# Reshaping a nanobody against a LuxR-related regulator

The target is a LuxR C-terminal-related transcriptional regulator from Pseudoalteromonas fenneropenaei.

Target sequence: MKYRMVHRNVGNEEARMHSIRNRLSKRECDVFRFLLSGYSYQGIAERLFITKNTVKFHASNIYKKLNVLNRIELAAQYLPLINIDIQTIEESKVK

Starting nanobody, numbered sequentially: QVQLVESGGGLVQAGGSLRLSCAASGFTFSNYVIYWYRQAPGKEREWVAAITSGSGSTRYADSVKGRFTISRDNAKNTVYLQMNSLKPEDTAVYYCNVVALTDDGGLRSYWGQGTQVTVSA

Predicted structure:
């Protein structure tokens, strides 16, 4: 008998992400994870090398595909399902 | 400064009830979600319930559905968790968490210090 054994806490997050990936495009999955991590639209744009308007477009599609109204409703429904820490943003940093 | 203070924890026998409170101060956000989380010794922090500022929609983990109720009193800036039919496996430190939408479109998270709930057999 040969097949892969899946277990541990990582397996739970991966299974939940697999379900979400079936509903979202590849780029939308990237944006989705950043949205739940708390990044601003500009912060996401910089990390994905796209424009802020493109991020907003993907976010809007994510909300439609996942049947949520906005980012707070997305967080309410999906943040508990994924083991992600929300990024803390420092407003000033002196070099 | 946003502060969240949980209260209402304690020792209760299985089948009993407790009501937890999360009092917020310094809170000025208009769009947010309030969660209850819990963490038992040696286990990862686990989500329990959520309520949103806008629609006021509520969500519950399967393990507490039908037993726990999250609610808000906007006049008091307080969120409650009514816990009924308590079981020993509900024993944990319970944390209040607020996730708020910031002006730049991001999210910011605030945590309380937690309140201990102990359910004896």
């Amino acid at each position: 008998m040969k097949y892969r054994m899946v277990h541990r806490n990582v397996g739970n997050e991966e299974a939940r992400m697999h379900s979400i990936r079936n509903r979202l495009s590849k780029r939308e999955c990237d944006v989705f994870r950043f949205l739940l991590s708390g990044y601003s639209y500009q912060g996401i744009a910089e990390r994905l090398f796209i424009t802020k308007n493109t991020v907003k477009f993907h976010a809007s599609n994510i909300y439609k595909k996942l049947n949520v109204l906005n980012r707070i409703e997305l967080a309410a429904q999906y943040l508990p399902l994924i083991n992600i820490d929300i990024q803390t943003i420092e407003e000033s940093k002196v070099k | 400064q946003v502060q969240l203070v949980e209260s209402g924890g304690g020792l209760v026998q299985a089948g009993g009830s407790l009501r937890l409170s999360c009092a917020a101060s310094g809170f000025t956000f208009s769009n947010y979600v309030i969660y209850w989380y819990r963490q038992a010794p040696g286990k990862e922090r686990e989500w329990v319930a959520a309520i949103t500022s806008g629609s006021g929609s509520t969500r519950y983990a399967d393990s507490v559905k039908g037993r726990f109720t999250i609610s808000r009193d906007n006049a008091k800036n307080t969120v409650y968790l009514q816990m009924n039919s308590l079981k020993p496996e509900d024993t944990a430190v319970y944390y209040c968490n607020v996730v708020a939408l910031t002006d730049d479109g991001g999210l910011r998270s605030y945590w309380g210090q937690g309140t201990q709930v102990t359910v004896s057999a």

All structures and binding outcomes here are computed predictions, not measurements.

## 1. What does p.Val99Gly/p.Ala100Trp do in CDR3?

It ranks far worse than the parent, the best design so far. The binder's Val99 rests on target Ile86, while Ala100 grazes target Ile72. The variant cannot be placed reliably, perhaps because glycine removes packing or tryptophan adds too much bulk.

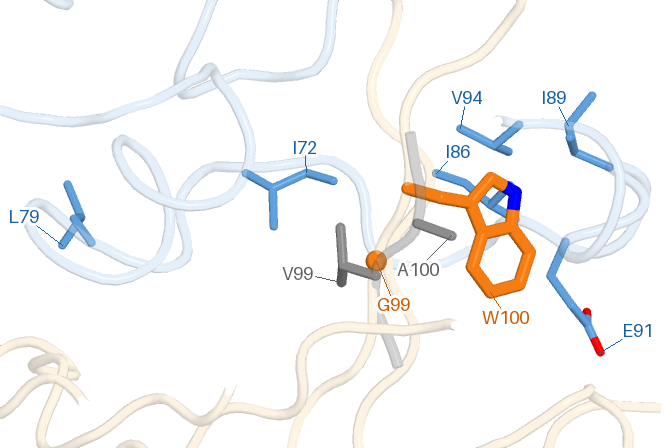
Swaps p.Val99Gly/p.Ala100Trp near target Ile72, Leu79 and Ile86, with old side chains gray, new ones orange and target residues blue. Each close-up shows one of several predicted models, with close polar atoms joined by dashes; a bond that most other predictions lack is treated as absent in the text.

## 2. How does p.Asn31Ile/p.Gly106Val/p.Leu107Tyr fare?

Predicted affinity falls sharply. The binder's Asn31 (CDR1) and Gly106 (CDR3) only brush the target, but Leu107 hydrogen-bonds backbone to backbone with target Gly38 and packs against Gly38, Arg71 and Ile86. No dependable pose remains to show which swap is responsible.

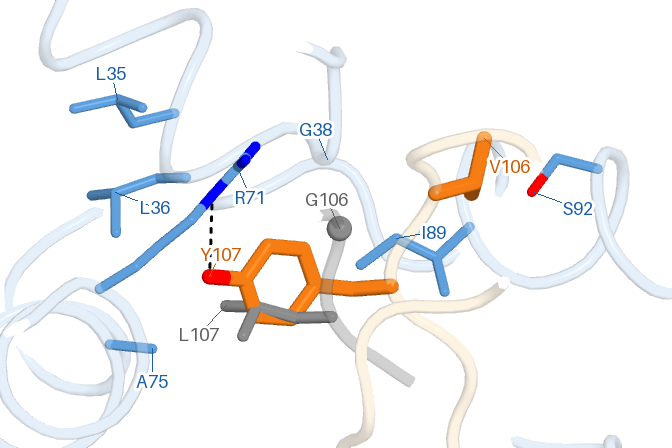
Swaps p.Gly106Val/p.Leu107Tyr near target Leu35, Gly38 and Arg71.

## 3. What about p.Asn31Trp alone?

The calculation strongly disfavors it and finds no convincing pose. The binder's Asn31 merely skims target Ile72, so lost contacts hardly explain this. CDR1 may accommodate hydrophobic bulk poorly here.

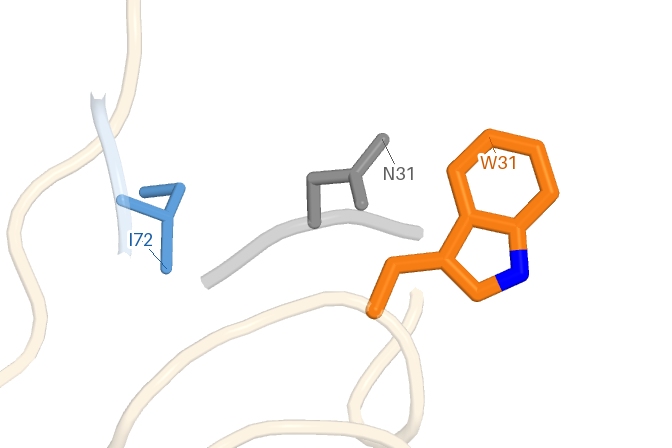
Swap p.Asn31Trp beside target Ile72, overlaid on the parent's pose.

## 4. Where does p.Ala100Leu/p.Gly105Asp/p.Ser109Asn lead?

This CDR3 variant ranks far worse. In the parent, Gly105 makes a backbone hydrogen bond to target Arg71, Ser109 lies against target Ile86, and Ala100 contributes little. The new pose is too uncertain to separate the swaps' effects.

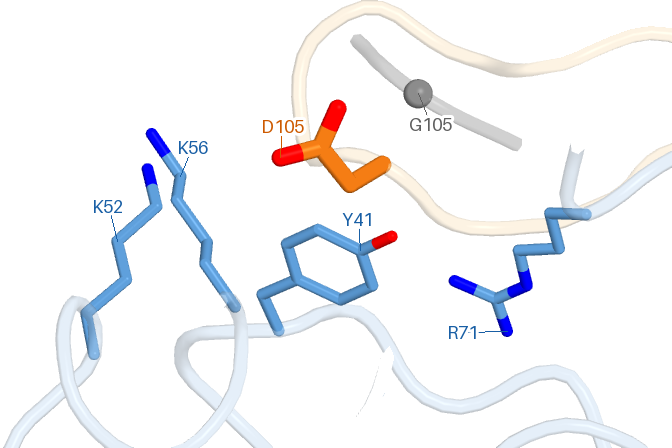
Swap p.Gly105Asp near target Tyr41, Lys52, Lys56 and Arg71.

## 5. What happens with p.Tyr35Ser in CDR1?

The ranking is about unchanged, and the parent stays. The binder's Tyr35 hydrogen-bonds to the backbone of target Ala75 and covers Ala76, Leu79 and Pro80. Little serine keeps no steady contact, so these interactions appear dispensable here.

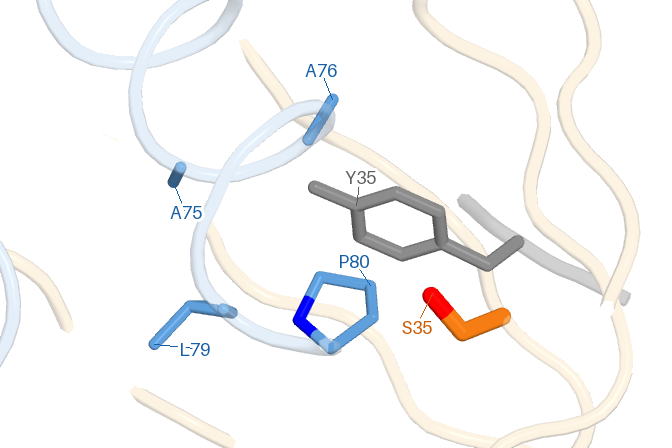
Swap p.Tyr35Ser opposite target Ala75, Ala76, Leu79 and Pro80.

## 6. What comes of p.Val33Lys/p.Ser57Arg/p.Gly105Asp?

It is predicted to bind much more weakly and has no reliable pose. Charges replace three uncharged binder contacts: Val33 (CDR1) on target Ala76, Ser57 (CDR2) hydrogen-bonded to target Glu73, and Gly105 at target Arg71. Burying a charge is costly, which may contribute.

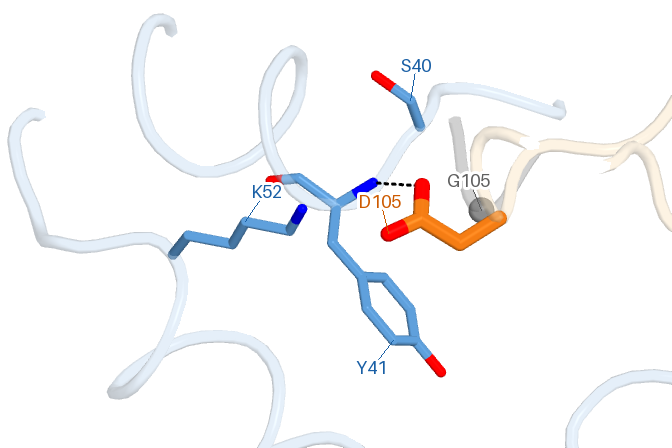
Swap p.Gly105Asp near target Ser40, Tyr41 and Lys52.

## 7. How does p.Tyr32Thr/p.Ser55Thr/p.Asp104Leu, spanning all three loops, compare?

It ranks about level with the parent, which is retained. The pose shifts, yet binder position 32 still grazes target Ile72, and Thr55 preserves serine's hydroxyl and its hydrogen bond to target Glu73. Leu104 only brushes target Ser40 and Ser92, where aspartate packed on Ser40.

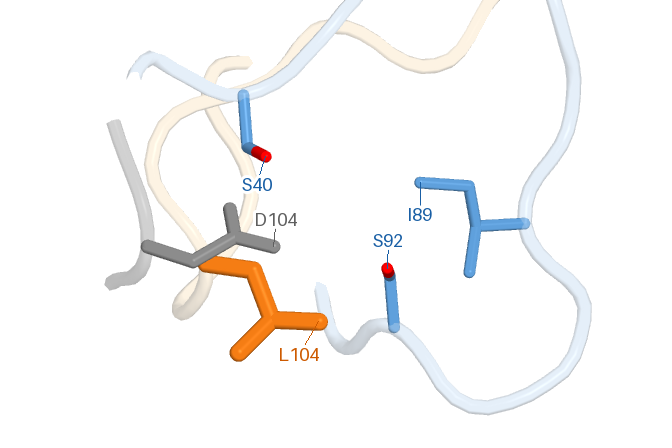
Swap p.Asp104Leu near target Ser40, Ile89 and Ser92.

## 8. What does p.Gly105Trp do?

Predicted affinity decreases steeply, and the pose becomes uncertain. The binder's Gly105 holds target Arg71 through its backbone, and a large, rigid indole may be incompatible with that arrangement.

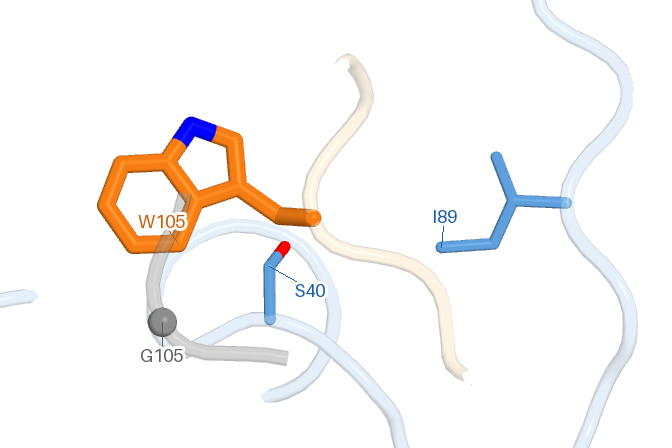
Swap p.Gly105Trp near target Ser40 and Ile89, overlaid on the parent's pose.

## 9. And p.Val33Ser/p.Gly106Asp/p.Arg108Val?

These swaps rank far worse, with no trustworthy pose. The binder gives up Val33's nonpolar contact with target Ala76 and Arg108's salt bridge to target Glu91, while Asp106 adds charge where glycine skimmed target Gly38 through Ser40. Any of these could matter.

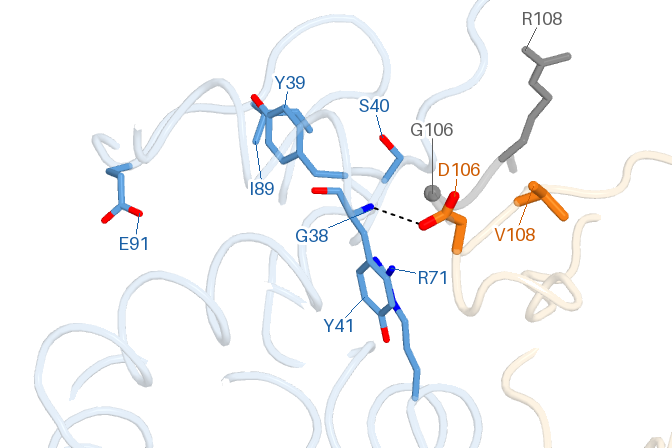
Swaps p.Gly106Asp/p.Arg108Val near target Gly38, Ser40, Arg71 and Glu91.

## 10. How does p.Gly105Glu fare?

Predicted affinity rises, and this becomes the parent. The binder's Glu105 keeps the backbone bond to target Arg71 and adds packing on target Tyr41. In CDR2, Arg59 gains a hydrogen bond to target Gln77.

Glutamate's flexible reach may suit this spot better than tryptophan's bulk. Shorter aspartate appears only alongside other swaps, so its own effect is unknown.

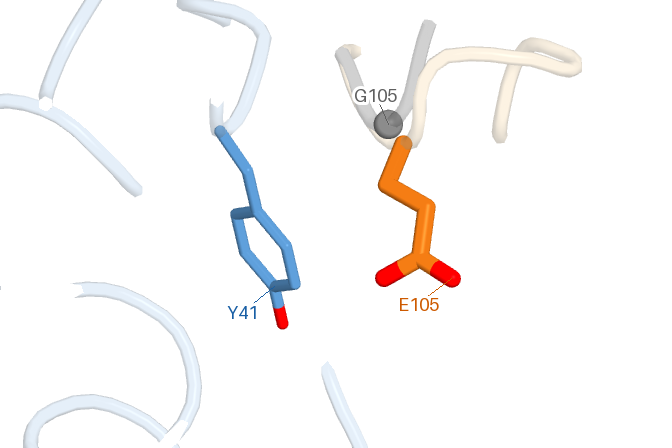
Swap p.Gly105Glu beside target Tyr41.

## 11. What follows from p.Ala100Val?

The calculation strongly disfavors it. Valine, like alanine, just grazes target Ile72, but the pose moves. The binder's Tyr35 loses its bond to target Ala75, and Thr52 lets go of target Glu73. Binder Tyr32 gains packing on target Ile72, and Arg59 bonds to target Ala76's backbone but approaches the like-charged target Arg16. The cost seems to lie in this repositioning.

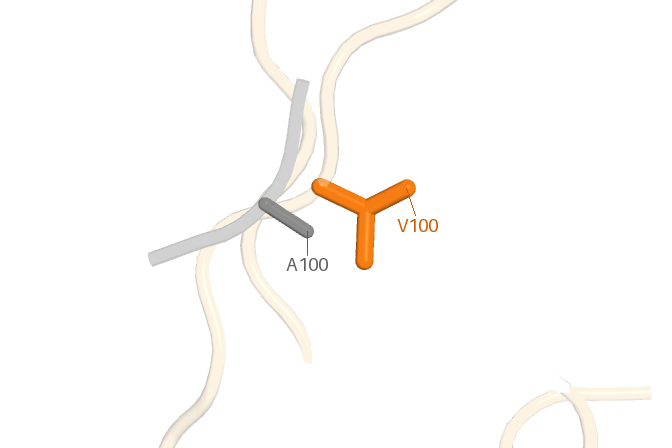
Swap p.Ala100Val, with no target residue close enough to draw.

## 12. What about p.Ser55Gly/p.Asp104Glu?

The pair is predicted to bind far more weakly. Glycine removes the binder hydroxyl that bonds to target Glu73, and glutamate lengthens the side chain resting on target Ser40. Without a credible pose, the cause stays open.

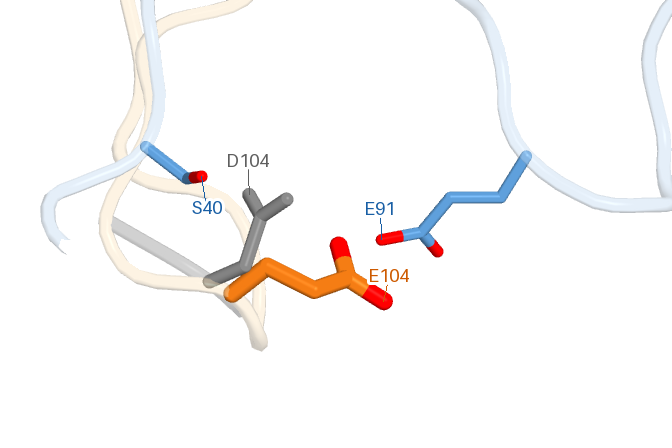
Swap p.Asp104Glu near target Ser40 and Glu91.

## 13. Where does p.Tyr35Glu/p.Leu107Trp lead?

It ranks far worse and cannot be placed with confidence. The binder's Glu35 would bring charge to the nonpolar target patch of Ala76, Leu79 and Pro80. Trp107 may also overfill leucine's seat among target Gly38, Arg71 and Ile86.

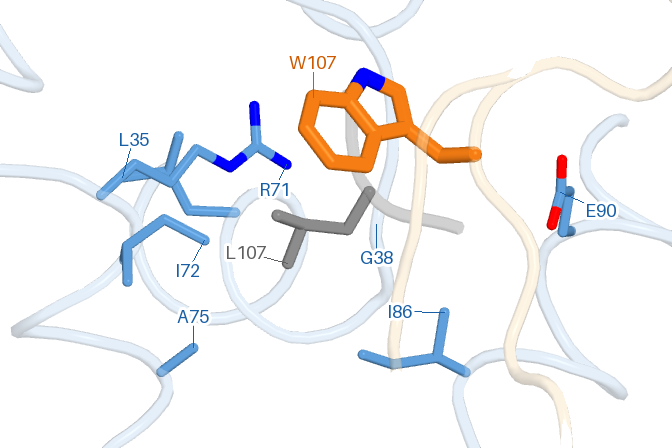
Swap p.Leu107Trp near target Gly38, Arg71 and Ile86, overlaid on the parent's pose.

## 14. Does p.Tyr35Ile/p.Leu107Gln differ?

Predicted affinity again falls steeply. Of tyrosine's target partners, Ile35 keeps only Pro80. Gln107 retains target Gly38 and Arg71 but loses Ile86. The binder's Val99 gains target Leu79, while Arg59 loses a salt bridge to target Glu73. Since serine is tolerated at 35, the polar replacement for leucine is the likelier cause, though it is not isolated.

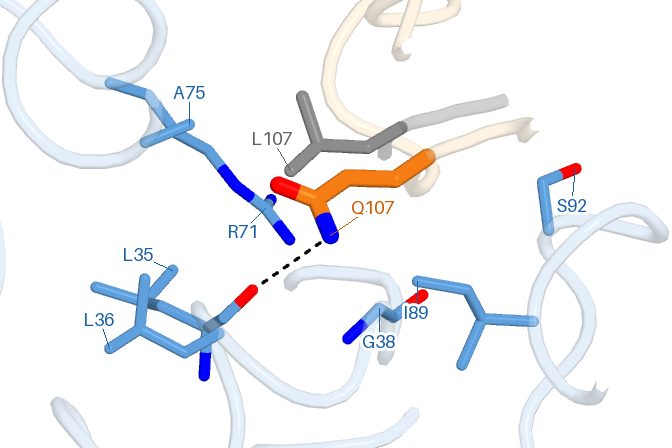
Swap p.Leu107Gln near target Leu35, Gly38 and Arg71.

## 15. What does p.Tyr35Phe/p.Gly106Ala bring?

It is favored by the calculation and becomes the parent. The binder's Phe35 lacks the hydrogen bond to target Ala75 but still covers Ala76, Leu79 and Pro80. As the pose shifts, Ala106 packs on target Ser40, Asp104 leaves that residue, and Val99 gains target Leu79. Snugger nonpolar packing may explain the gain, though neither swap is tried alone.

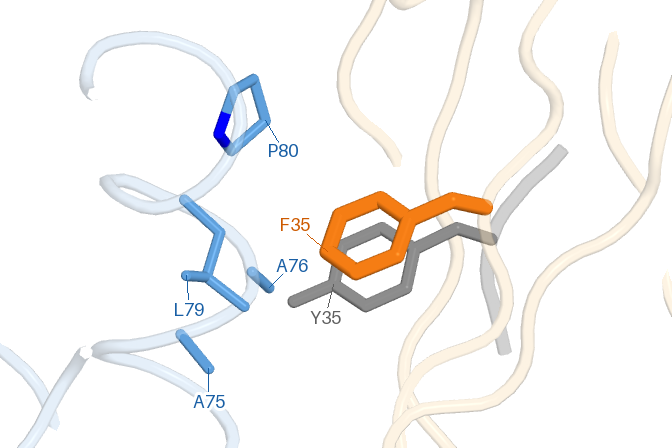
Swap p.Tyr35Phe opposite target Ala75, Ala76, Leu79 and Pro80.

## 16. How does p.Ser55Arg/p.Ala100Val/p.Tyr110Lys compare?

Predicted affinity increases, and all three swaps carry forward. The binder's Arg55 trades serine's bond to target Glu73 for packing on target Leu69. In a shifted pose, target Ile89 meets Val100, framework Val2 and Lys110, whose predecessor had no steady contact. Binder Glu105 now forms a salt bridge with target Lys52, and Arg108 hydrogen-bonds to target Gln87.

Long charged side chains have nonpolar stems, which can suit such packing. Val100 is disfavored in step 11, so its effect appears to depend on the surrounding sequence.

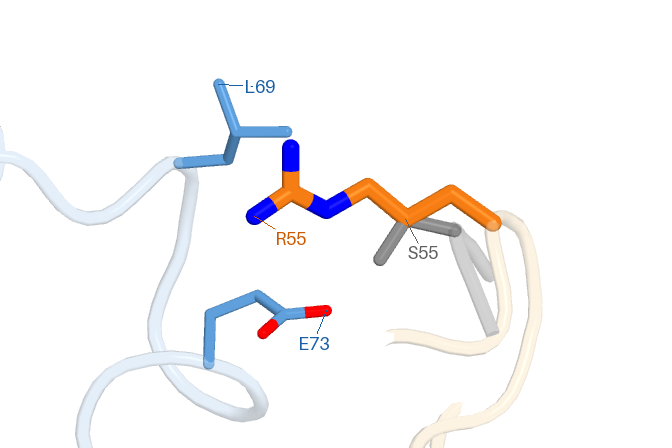
Swap p.Ser55Arg near target Leu69 and Glu73, with the old binder overlaid on the new pose.

## 17. What comes of p.Thr52Asn/p.Arg55Gln/p.Ser109Phe?

The design ranks far worse, and its pose moves. The binder's Thr52 packs on target Ile72 and Glu73 and hydrogen-bonds to the latter, whereas asparagine only brushes Glu73. Gln55 drops target Leu69. Phe109 packs on target Leu79, Ile86 and Ile89 but loses serine's backbone bonds to Gln87 and Ile89.

Binder Ser57 and Arg59 also lose their bonds to target Glu73, and Val2 leaves target Ile89. Extra packing apparently cannot repay these losses.

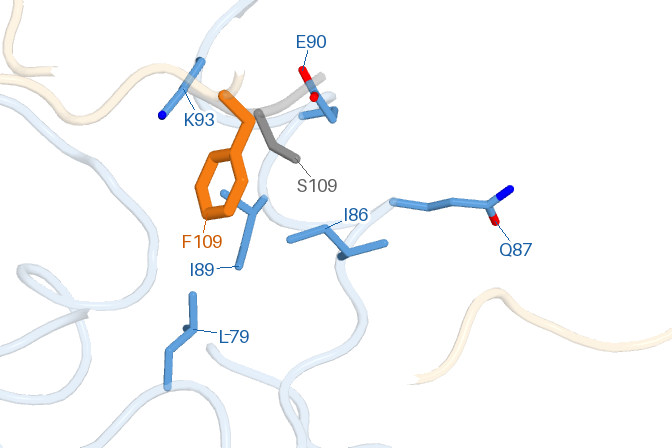
Swap p.Ser109Phe near target Leu79, Ile86, Gln87 and Ile89.

## 18. What happens with p.Thr102Glu/p.Leu107Arg in CDR3?

The calculation disfavors it. Binder position 102 loses a faint contact with target Lys95. Arg107 abandons target Gly38, Arg71 and Ile86 for Ile89. In the shifted pose, binder Asp104 packs on target Ser40 and takes over Tyr41 and the Arg71 bond from Glu105, which also loses its salt bridge to target Lys52. Leucine probably helps hold this loop in register.

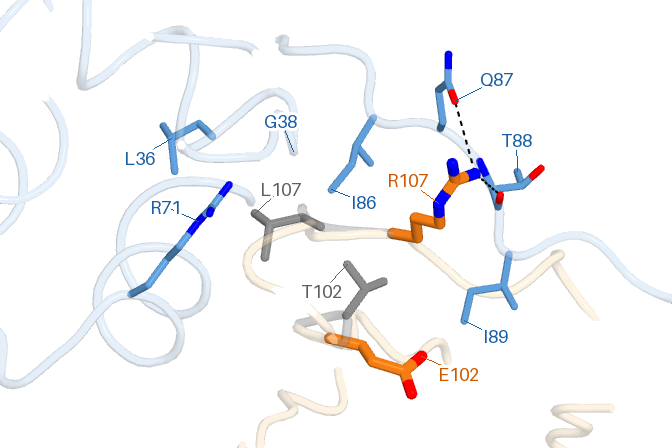
Swaps p.Thr102Glu/p.Leu107Arg near target Gly38, Arg71, Ile86 and Ile89.

## What the predictions favor

The best design comes from step 16 and carries p.Tyr35Phe/p.Ser55Arg/p.Ala100Val/p.Gly105Glu/p.Gly106Ala/p.Tyr110Lys. It ranks far better than the start, with a confidently predicted interface.

Final sequence: QVQLVESGGGLVQAGGSLRLSCAASGFTFSNYVIFWYRQAPGKEREWVAAITSGRGSTRYADSVKGRFTISRDNAKNTVYLQMNSLKPEDTAVYYCNVVVLTDDEALRSKWGQGTQVTVSA

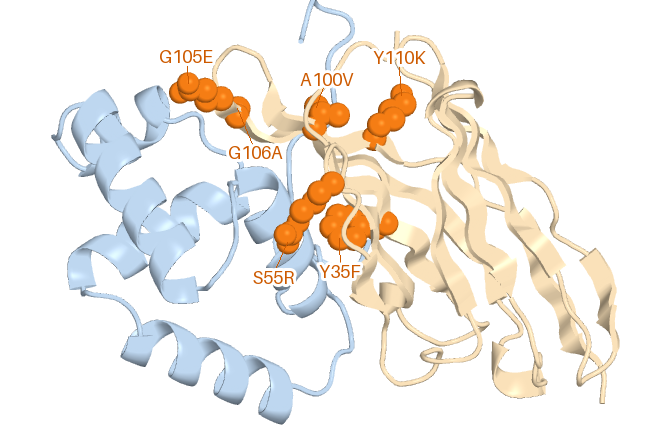
The final complex, with the target pale blue, the binder pale orange and changed side chains as orange spheres.

In CDR3, the predictions favor leucine at 107 against target Gly38, Arg71 and Ile86, and glutamate at 105 reaching target Tyr41 and Lys52. Small Ala106 fits against target Ser40, Ser109 pairs with the target backbone at Gln87 and Ile89, and Val100 and Lys110 join the packing around Ile89.

In CDR2, they favor hydroxyls at 52 and 57 and arginine at 59, all holding target Glu73. In CDR1, nonpolar Val33 and Phe35 cover the target patch around Ala76, although a ring at 35 appears optional.

The calculation argues against tryptophan at binder positions 31 and 105, and against valine at 100 without the accompanying swaps. Every replacement of Leu107 ranks worse, though always in combination, as do poses that loosen CDR2's hold on target Glu73.